# Substitutions in a nanobody modelled against a YlbF family regulator

The target is a YlbF family regulator from Bacillota.

Target sequence: MKLEGCLEQAVEALVGAIKGSDAYGKYLSALAAVKQQPELKQQIDRFRRENYIMQNTGDMAFERIEQFEREYSDFRENPLVSDFLAAELALCRTIQQINFNITEALDFE

Starting nanobody, numbered sequentially: EVQLVESGGGLVQPGGSLRLSCAASGFNFLTYHMSWVRQAPGKGLEWVATISPLSGLTDYVDSVKGRFTISRDNAKKSLYLQMNSLRAEDTAVYYCARDDQLNFVIDYRGQGTLVTVSS

The predicted pose of the binder on its target:
């Protein structure tokens, strides 16, 4: 569905503002840093994919989840990994606050 | 099916402390980011804190950094917010929220628990 011209222009302006934000800049820098270590980027991708699978698996036993936590605890303490995951979280939070602001301004009942 | 039930709110003097709890059920708690959001009287929703599924990452809105600590107990499927050095500006209904980072949304929240910080 294509947005009306004024809404499309407003969305383009919003995306531009997000791309100019400190959160987006930190995300890009952290991404570039982990990409310089291809093995590390592959491990990040595996970690995220396995977490996604666990979210969509209704019968996963608690001890399997604890095993996942143990397997990735040292991985997450790598400063490049922790910086990337924190930057990604901050960028996601920015988008979520924008959603809150929009829905509250429209006062949906 | 998804249920989030907050508790621990109340009246406290400025400088005081409260610990909020949230009991989660009806979903795979261990795989979700969890958040606290709050709504002051007559104001919009404000994100407060987030914790990653495996407790590796936390983040806070600037106004609460150093005063609030988010934590989770994955075995008990519970989320917590330790609130110290409370200020009048922290007065709000606090909601436990399931945070879907893949879709950039808060998709469920509880009924909320009221925190009032007053002399």
């Amino acid at each position: 569905m294509k947005l009306e011209g004024c809404l499309e222009q407003a969305v383009e302006a919003l995306v531009g503002a997000i791309k100019g934000s400190d959160a987006y800049g930190k995300y890009l820098s952290a991404l570039a840093a982990v990409k310089q270590q291809p093995e590390l980027k592959q491990q990040i991708d595996r970690f995220r994919r396995e977490n996604y699978i666990m979210q969509n698996t209704g019968d996963m036993a608690f001890e399997r989840i604890e095993q996942f936590e143990r397997e990735y605890s040292d991985f997450r303490e790598n400063p490049l990994v922790s910086d990337f995951l924190a930057a990604e979280l901050a960028l996601c939070r920015t988008i979520q606050q924008i959603n809150f602001n929009i829905t509250e301004a429209l006062d949906f009942e | 099916e998804v249920q989030l039930v907050e508790s621990g709110g109340g009246l406290v003097q400025p400088g005081g402390s409260l610990r909020l709890s949230c009991a989660a059920s009806g979903f795979n708690f261990l795989t979700y980011h969890m958040s606290w959001v709050r709504q002051a009287p007559g104001k919009g929703l404000e994100w407060v804190a987030t914790i990653s599924p495996l407790s590796g990452l936390t983040d806070y809105v600037d106004s609460v950094k150093g005063r609030f600590t988010i934590s989770r107990d994955n075995a008990k499927k519970s989320l917590y917010l330790q609130m110290n050095s409370l200020r009048a500006e922290d007065t709000a209904v606090y909601y436990c929220a399931r945070d879907d980072q893949l879709n950039f949304v808060i998709d469920y929240r509880g009924q909320g628990t009221l925190v009032t910080v007053s002399s």

All structures and binding effects described here come from computation rather than measurement.

## 1. Position 28

The first candidate substitutes N to T at position 28 in CDR1, where the asparagine hydrogen-bonds to the backbone of target M54 and T57. Predicted binding is essentially unchanged, so the starting design remains the reference, the best design so far. T28 only grazes target G58, suggesting that those hydrogen bonds are dispensable.

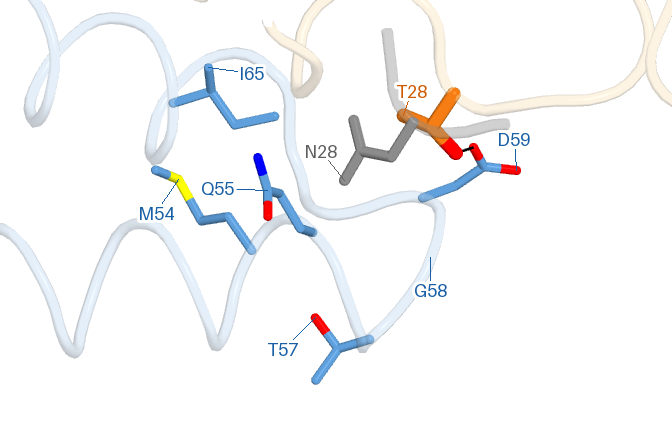
N to T at position 28, with the old side chain gray, the new one orange, and target residues including M54, T57 and G58 blue. Throughout, dashed lines are the polar contacts of just the one model drawn; the text goes by what most predictions agree on, which may be fewer bonds.

## 2. Position 59

D to K at position 59 replaces a CDR2 aspartate that forms a salt bridge with target R93. In this candidate, modelled binding is far weaker than in the reference. No reliable pose emerges, but repulsion between lysine and arginine is a plausible cause.

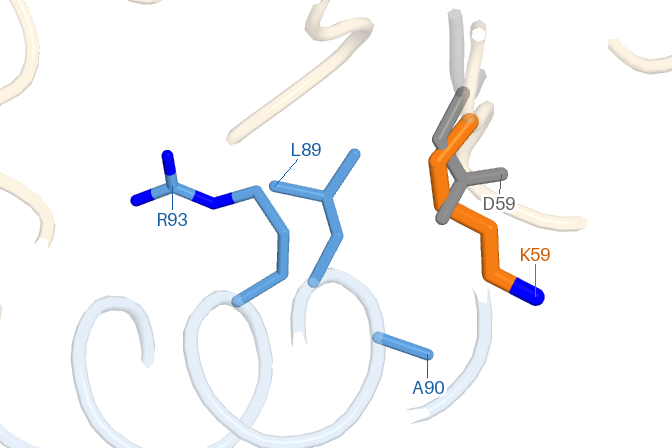
D to K at position 59, near target L89, A90 and R93.

## 3. Position 104

In CDR3, F104 rests against target C92 and I95, and its backbone hydrogen-bonds to target N99. F to Y at position 104 yields a binder predicted to grip about as firmly as the reference. The backbone bond is lost, but tyrosine keeps both packing contacts, presumably through the shared aromatic ring.

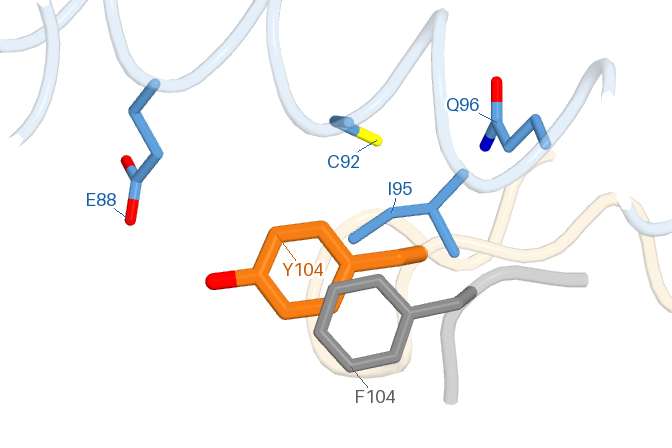
F to Y at position 104, beside target C92 and I95.

## 4. Positions 31 and 101

This candidate combines T to K at position 31 with Q to L at position 101. T31 lies against target M54 and Q55, with a backbone hydrogen bond to the latter, while Q101 contacts target C92. Together the substitutions leave computed binding about where it was.

K31 merely brushes target Q55 and N56, and L101 lightly touches target L89, C92 and Q96. Binder F104 gains packing on target Q96, while binder L30, V37 and L45 each lose a contact. The effects of the two substitutions cannot be separated.

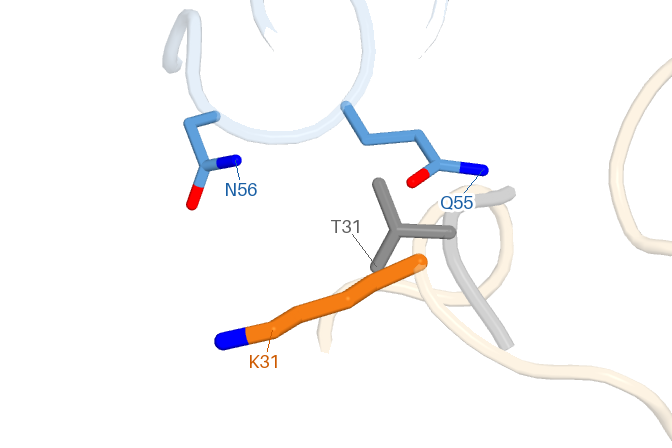
T to K at position 31, near target Q55 and N56, with the old binder laid onto the new pose.

## 5. Positions 54 and 104

L to I at position 54 accompanies F to Y at position 104. In the reference, L54 of CDR2 meets target I65, F68 and E69, and F104 meets target C92, I95 and N99. The candidate's predicted association is weaker than that of the reference. Without a dependable pose, the contacts offer no explanation, and neither substitution can be blamed alone.

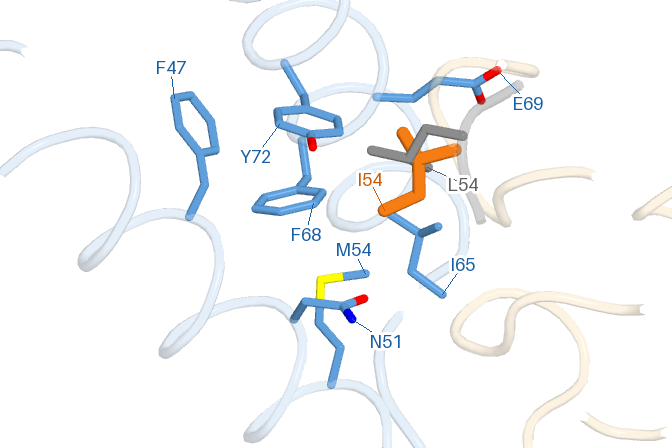
L to I at position 54, among target I65, F68, E69 and Y72.

## 6. Position 57

L to S at position 57 shortens a CDR2 side chain that leans on target L85. The resulting binder is expected to hold the target about as firmly as the reference. S57 makes only glancing contact with target R76, and binder L30 loses target F62. In this background, the leucine's packing appears expendable.

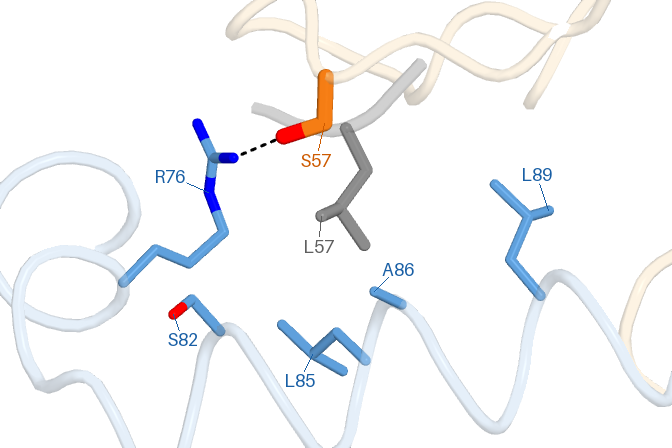
L to S at position 57, near target R76 and L85.

## 7. Position 105

V to P at position 105 alters a CDR3 residue in marginal contact with target Q96 and N99. The substitution reduces predicted binding, and the complex cannot be placed with confidence. Proline lacks an amide hydrogen and restricts the backbone, either of which could disturb this loop.

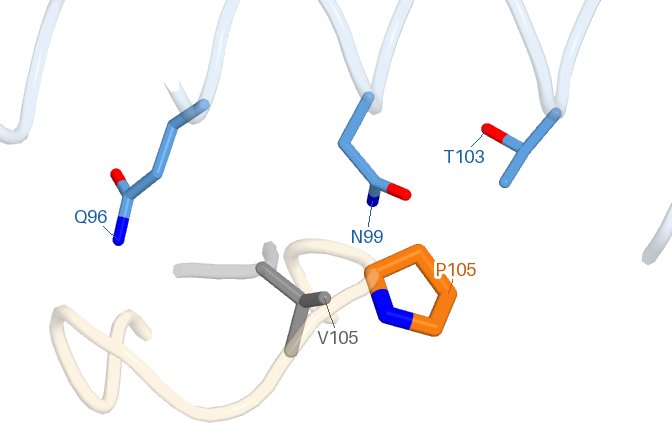
V to P at position 105, beside target Q96 and N99.

## 8. Position 101

Q to W at position 101 puts a large aromatic group where glutamine contacts target C92. Computed binding is weaker in this candidate than in the reference. Its pose is uncertain, although the indole may be too bulky to fit against the target helix.

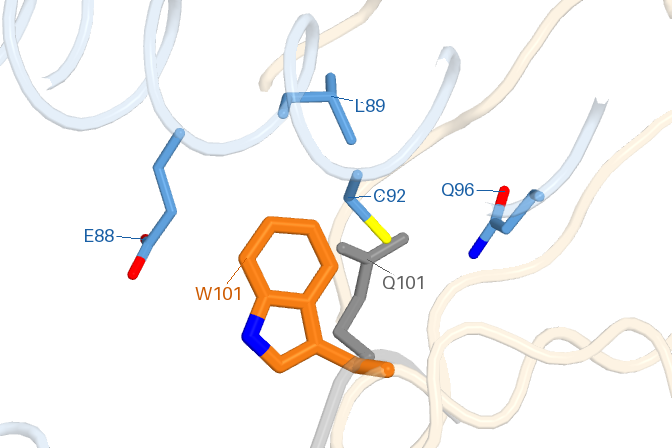
Q to W at position 101, near target L89, C92 and Q96.

## 9. Position 32

Y to S at position 32 removes a CDR1 ring that only skims target Q55. This yields a binder predicted to grip less firmly than the reference, with no well-defined pose. So slight a contact hardly explains the loss, and the tyrosine may instead help to shape its own loop.

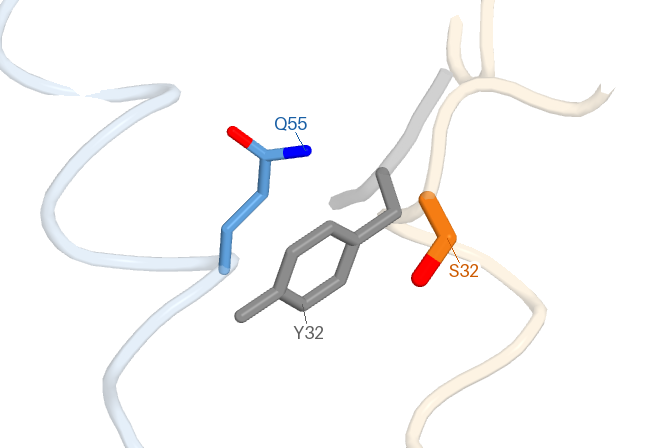
Y to S at position 32, beside target Q55.

## 10. Position 54

L to E at position 54 introduces a charge where leucine lies against target I65, F68 and E69. Modelled binding stays much as it was, and the starting design is still the reference. E54 contacts target R76 and forms a salt bridge with it, which may compensate for the lost hydrophobic packing.

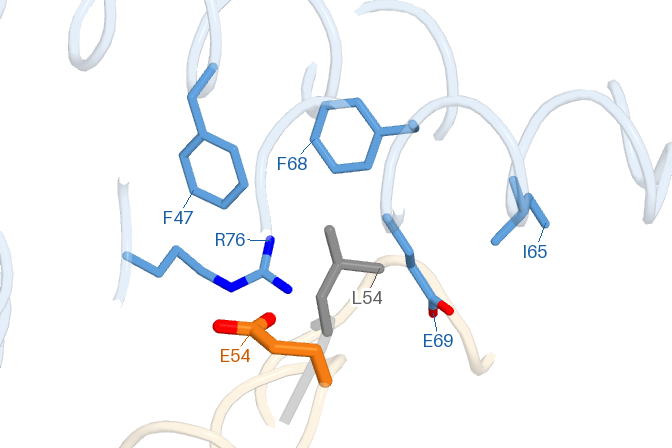
L to E at position 54, with target I65, F68, E69 and R76.

## 11. Position 105

V to A at position 105 trims the valine that grazes target Q96 and N99. Predicted binding is stronger than in the reference, and this candidate becomes the new reference.

The A105 backbone hydrogen-bonds to target Q96, although binder L30 and L102 lose their contacts with target F62 and Y52, respectively. A small side chain probably lets the main chain approach the helix in a way that valine and proline hinder.

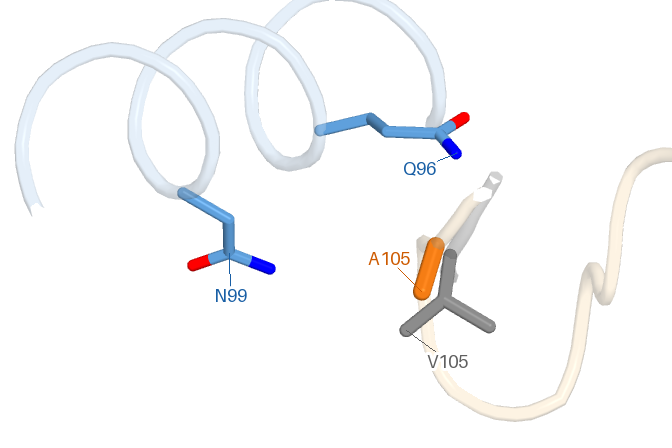
V to A at position 105, beside target Q96 and N99.

## 12. Position 57

L to S at position 57 is now made alongside A105, in a reference whose leucine contacts both target L85 and A86. The resulting binder has a weaker predicted grip. S57 scarcely reaches target A86 and L89, while binder L102 regains target Y52. The leucine seems to matter more in this background, so a substitution tolerated earlier need not remain neutral.

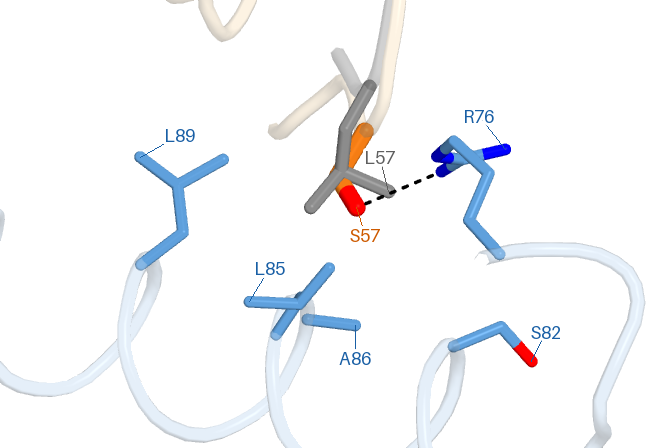
L to S at position 57, near target L85, A86 and L89.

## 13. Position 104

F to Y at position 104 is also repeated on the A105 reference, where F104 touches target C92 and I95 and bonds through its backbone to target N99. Here the substitution lowers computed binding. Tyrosine preserves all these interactions and binder L102 regains target Y52, so the contacts do not explain the decline. The added hydroxyl may be harder to accommodate in this background.

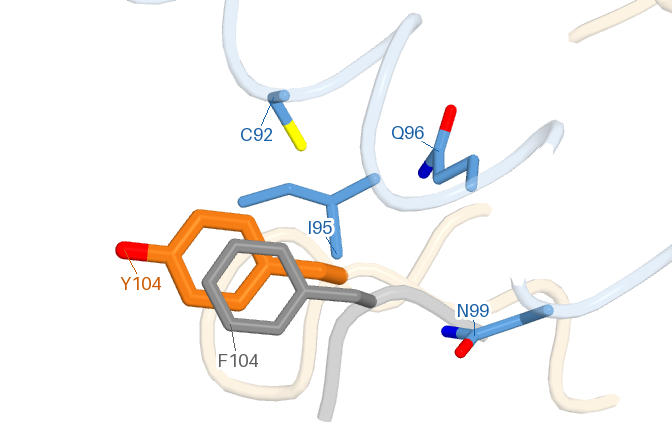
F to Y at position 104, with target C92, I95 and N99.

## 14. Positions 57 and 99

L to K at position 57 is paired with D to K at position 99. L57 rests on target L85 and A86, and D99 of CDR3 hydrogen-bonds to target Q96. The candidate's predicted binding is far weaker than that of the reference, and no trustworthy pose results. A charge on a nonpolar patch, loss of the hydrogen bond, or both could be responsible.

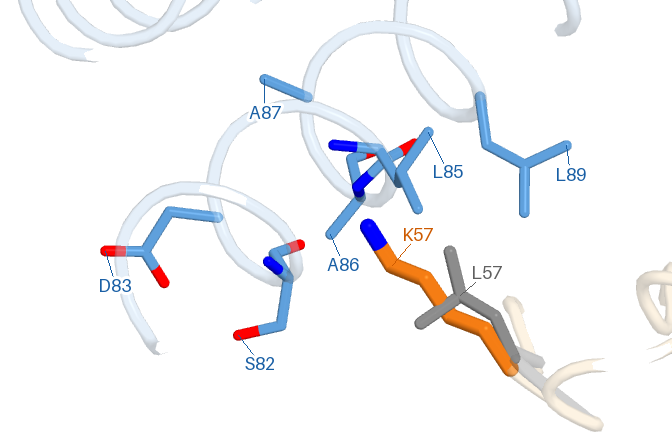
L to K at position 57, near target L85 and A86, with the candidate laid onto the earlier design's pose.

## 15. Position 32

Y to L at position 32 replaces a ring that now packs against target Q55. It yields a binder expected to hold less firmly than the reference.

L32 keeps that contact, but the pose shifts. Binder N28 loses its hydrogen bond to target M54, and the backbone of binder T31 loses those to target N51 and Q55, although binder L102 regains target Y52. Taken with the serine result, this suggests that tyrosine helps position CDR1.

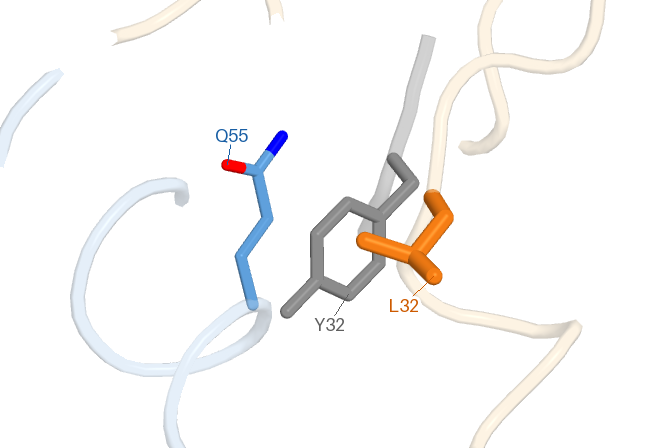
Y to L at position 32, beside target Q55.

## 16. Positions 28 and 54

N to T at position 28 is combined with L to I at position 54. N28 bonds to the backbone of target M54 and T57, while L54 now lies against target F68, E69 and Y72. The pair raises predicted binding, and both substitutions join A105 in the reference.

T28 just touches target M54, and I54 keeps the leucine's partners, so the contacts leave the gain unexplained. The β-branched side chains may steady their loops, but neither is tested alone in this background.

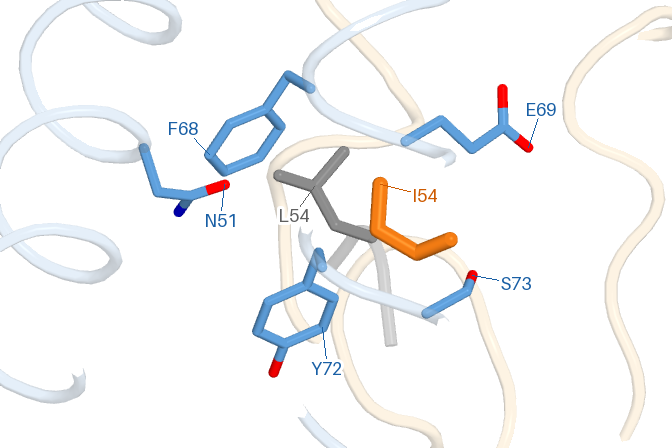
L to I at position 54, against target F68, E69 and Y72.

## 17. Position 101

Q to L at position 101, this time alone, replaces the glutamine resting on target C92. Modelled binding is stronger than in the reference, and the substitution is retained.

L101 packs against both target L89 and C92, although binder L45 loses target F100 and binder W47 loses its backbone bond to target Q97. Leucine probably suits this nonpolar patch better than glutamine while avoiding the bulk of tryptophan.

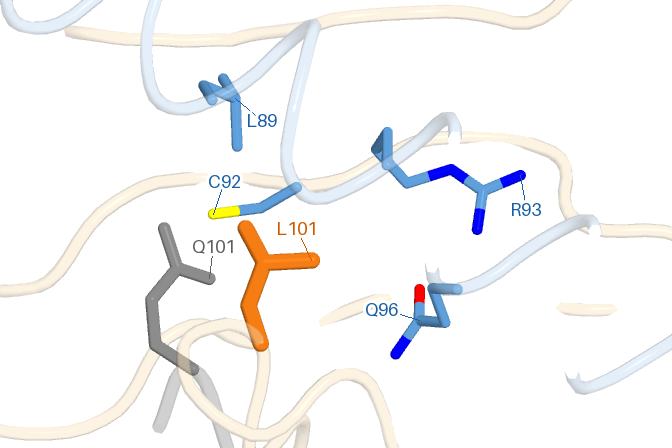
Q to L at position 101, against target L89 and C92.

## What the predictions favor

The best design carries T28, I54, L101 and A105. It is predicted to bind far better than the starting design, with moderate confidence in the modelled interface.

Final sequence: EVQLVESGGGLVQPGGSLRLSCAASGFTFLTYHMSWVRQAPGKGLEWVATISPISGLTDYVDSVKGRFTISRDNAKKSLYLQMNSLRAEDTAVYYCARDDLLNFAIDYRGQGTLVTVSS

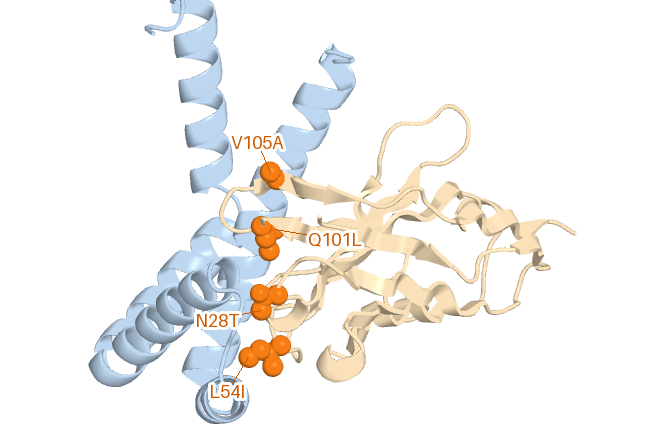
The final complex, with the target pale blue, the binder pale orange, and side chains that differ from the start as orange spheres.

The predictions favor hydrophobic side chains fitted to a largely helical site. In CDR3, these are leucine at 101 against target L89 and C92, phenylalanine at 104 against target C92, I95 and Q96, and a small alanine at 105. Binder I106 and W47, neither of them varied, cover target F100. In CDR2, isoleucine at 54 meets target F68, E69 and Y72, although glutamate is tolerated there in the starting design, and leucine at 57 covers target R76, L85 and A86.

Polar contacts complete the interface. Binder T28 and T31 hydrogen-bond to the target's stretch from N51 to Q55, apparently supported by tyrosine at 32, and binder D99 bonds to target Q96. Aspartate is strongly preferred to lysine at 59, although in the final model it rests on target L89 without the initial salt bridge.

The predictions disfavor lysine at 59 or at 57 and 99 together, proline at 105, tryptophan at 101, and serine or leucine at 32. Once A105 is present, serine at 57 and tyrosine at 104 also reduce predicted binding, so neutral substitutions merit reassessment whenever the reference changes.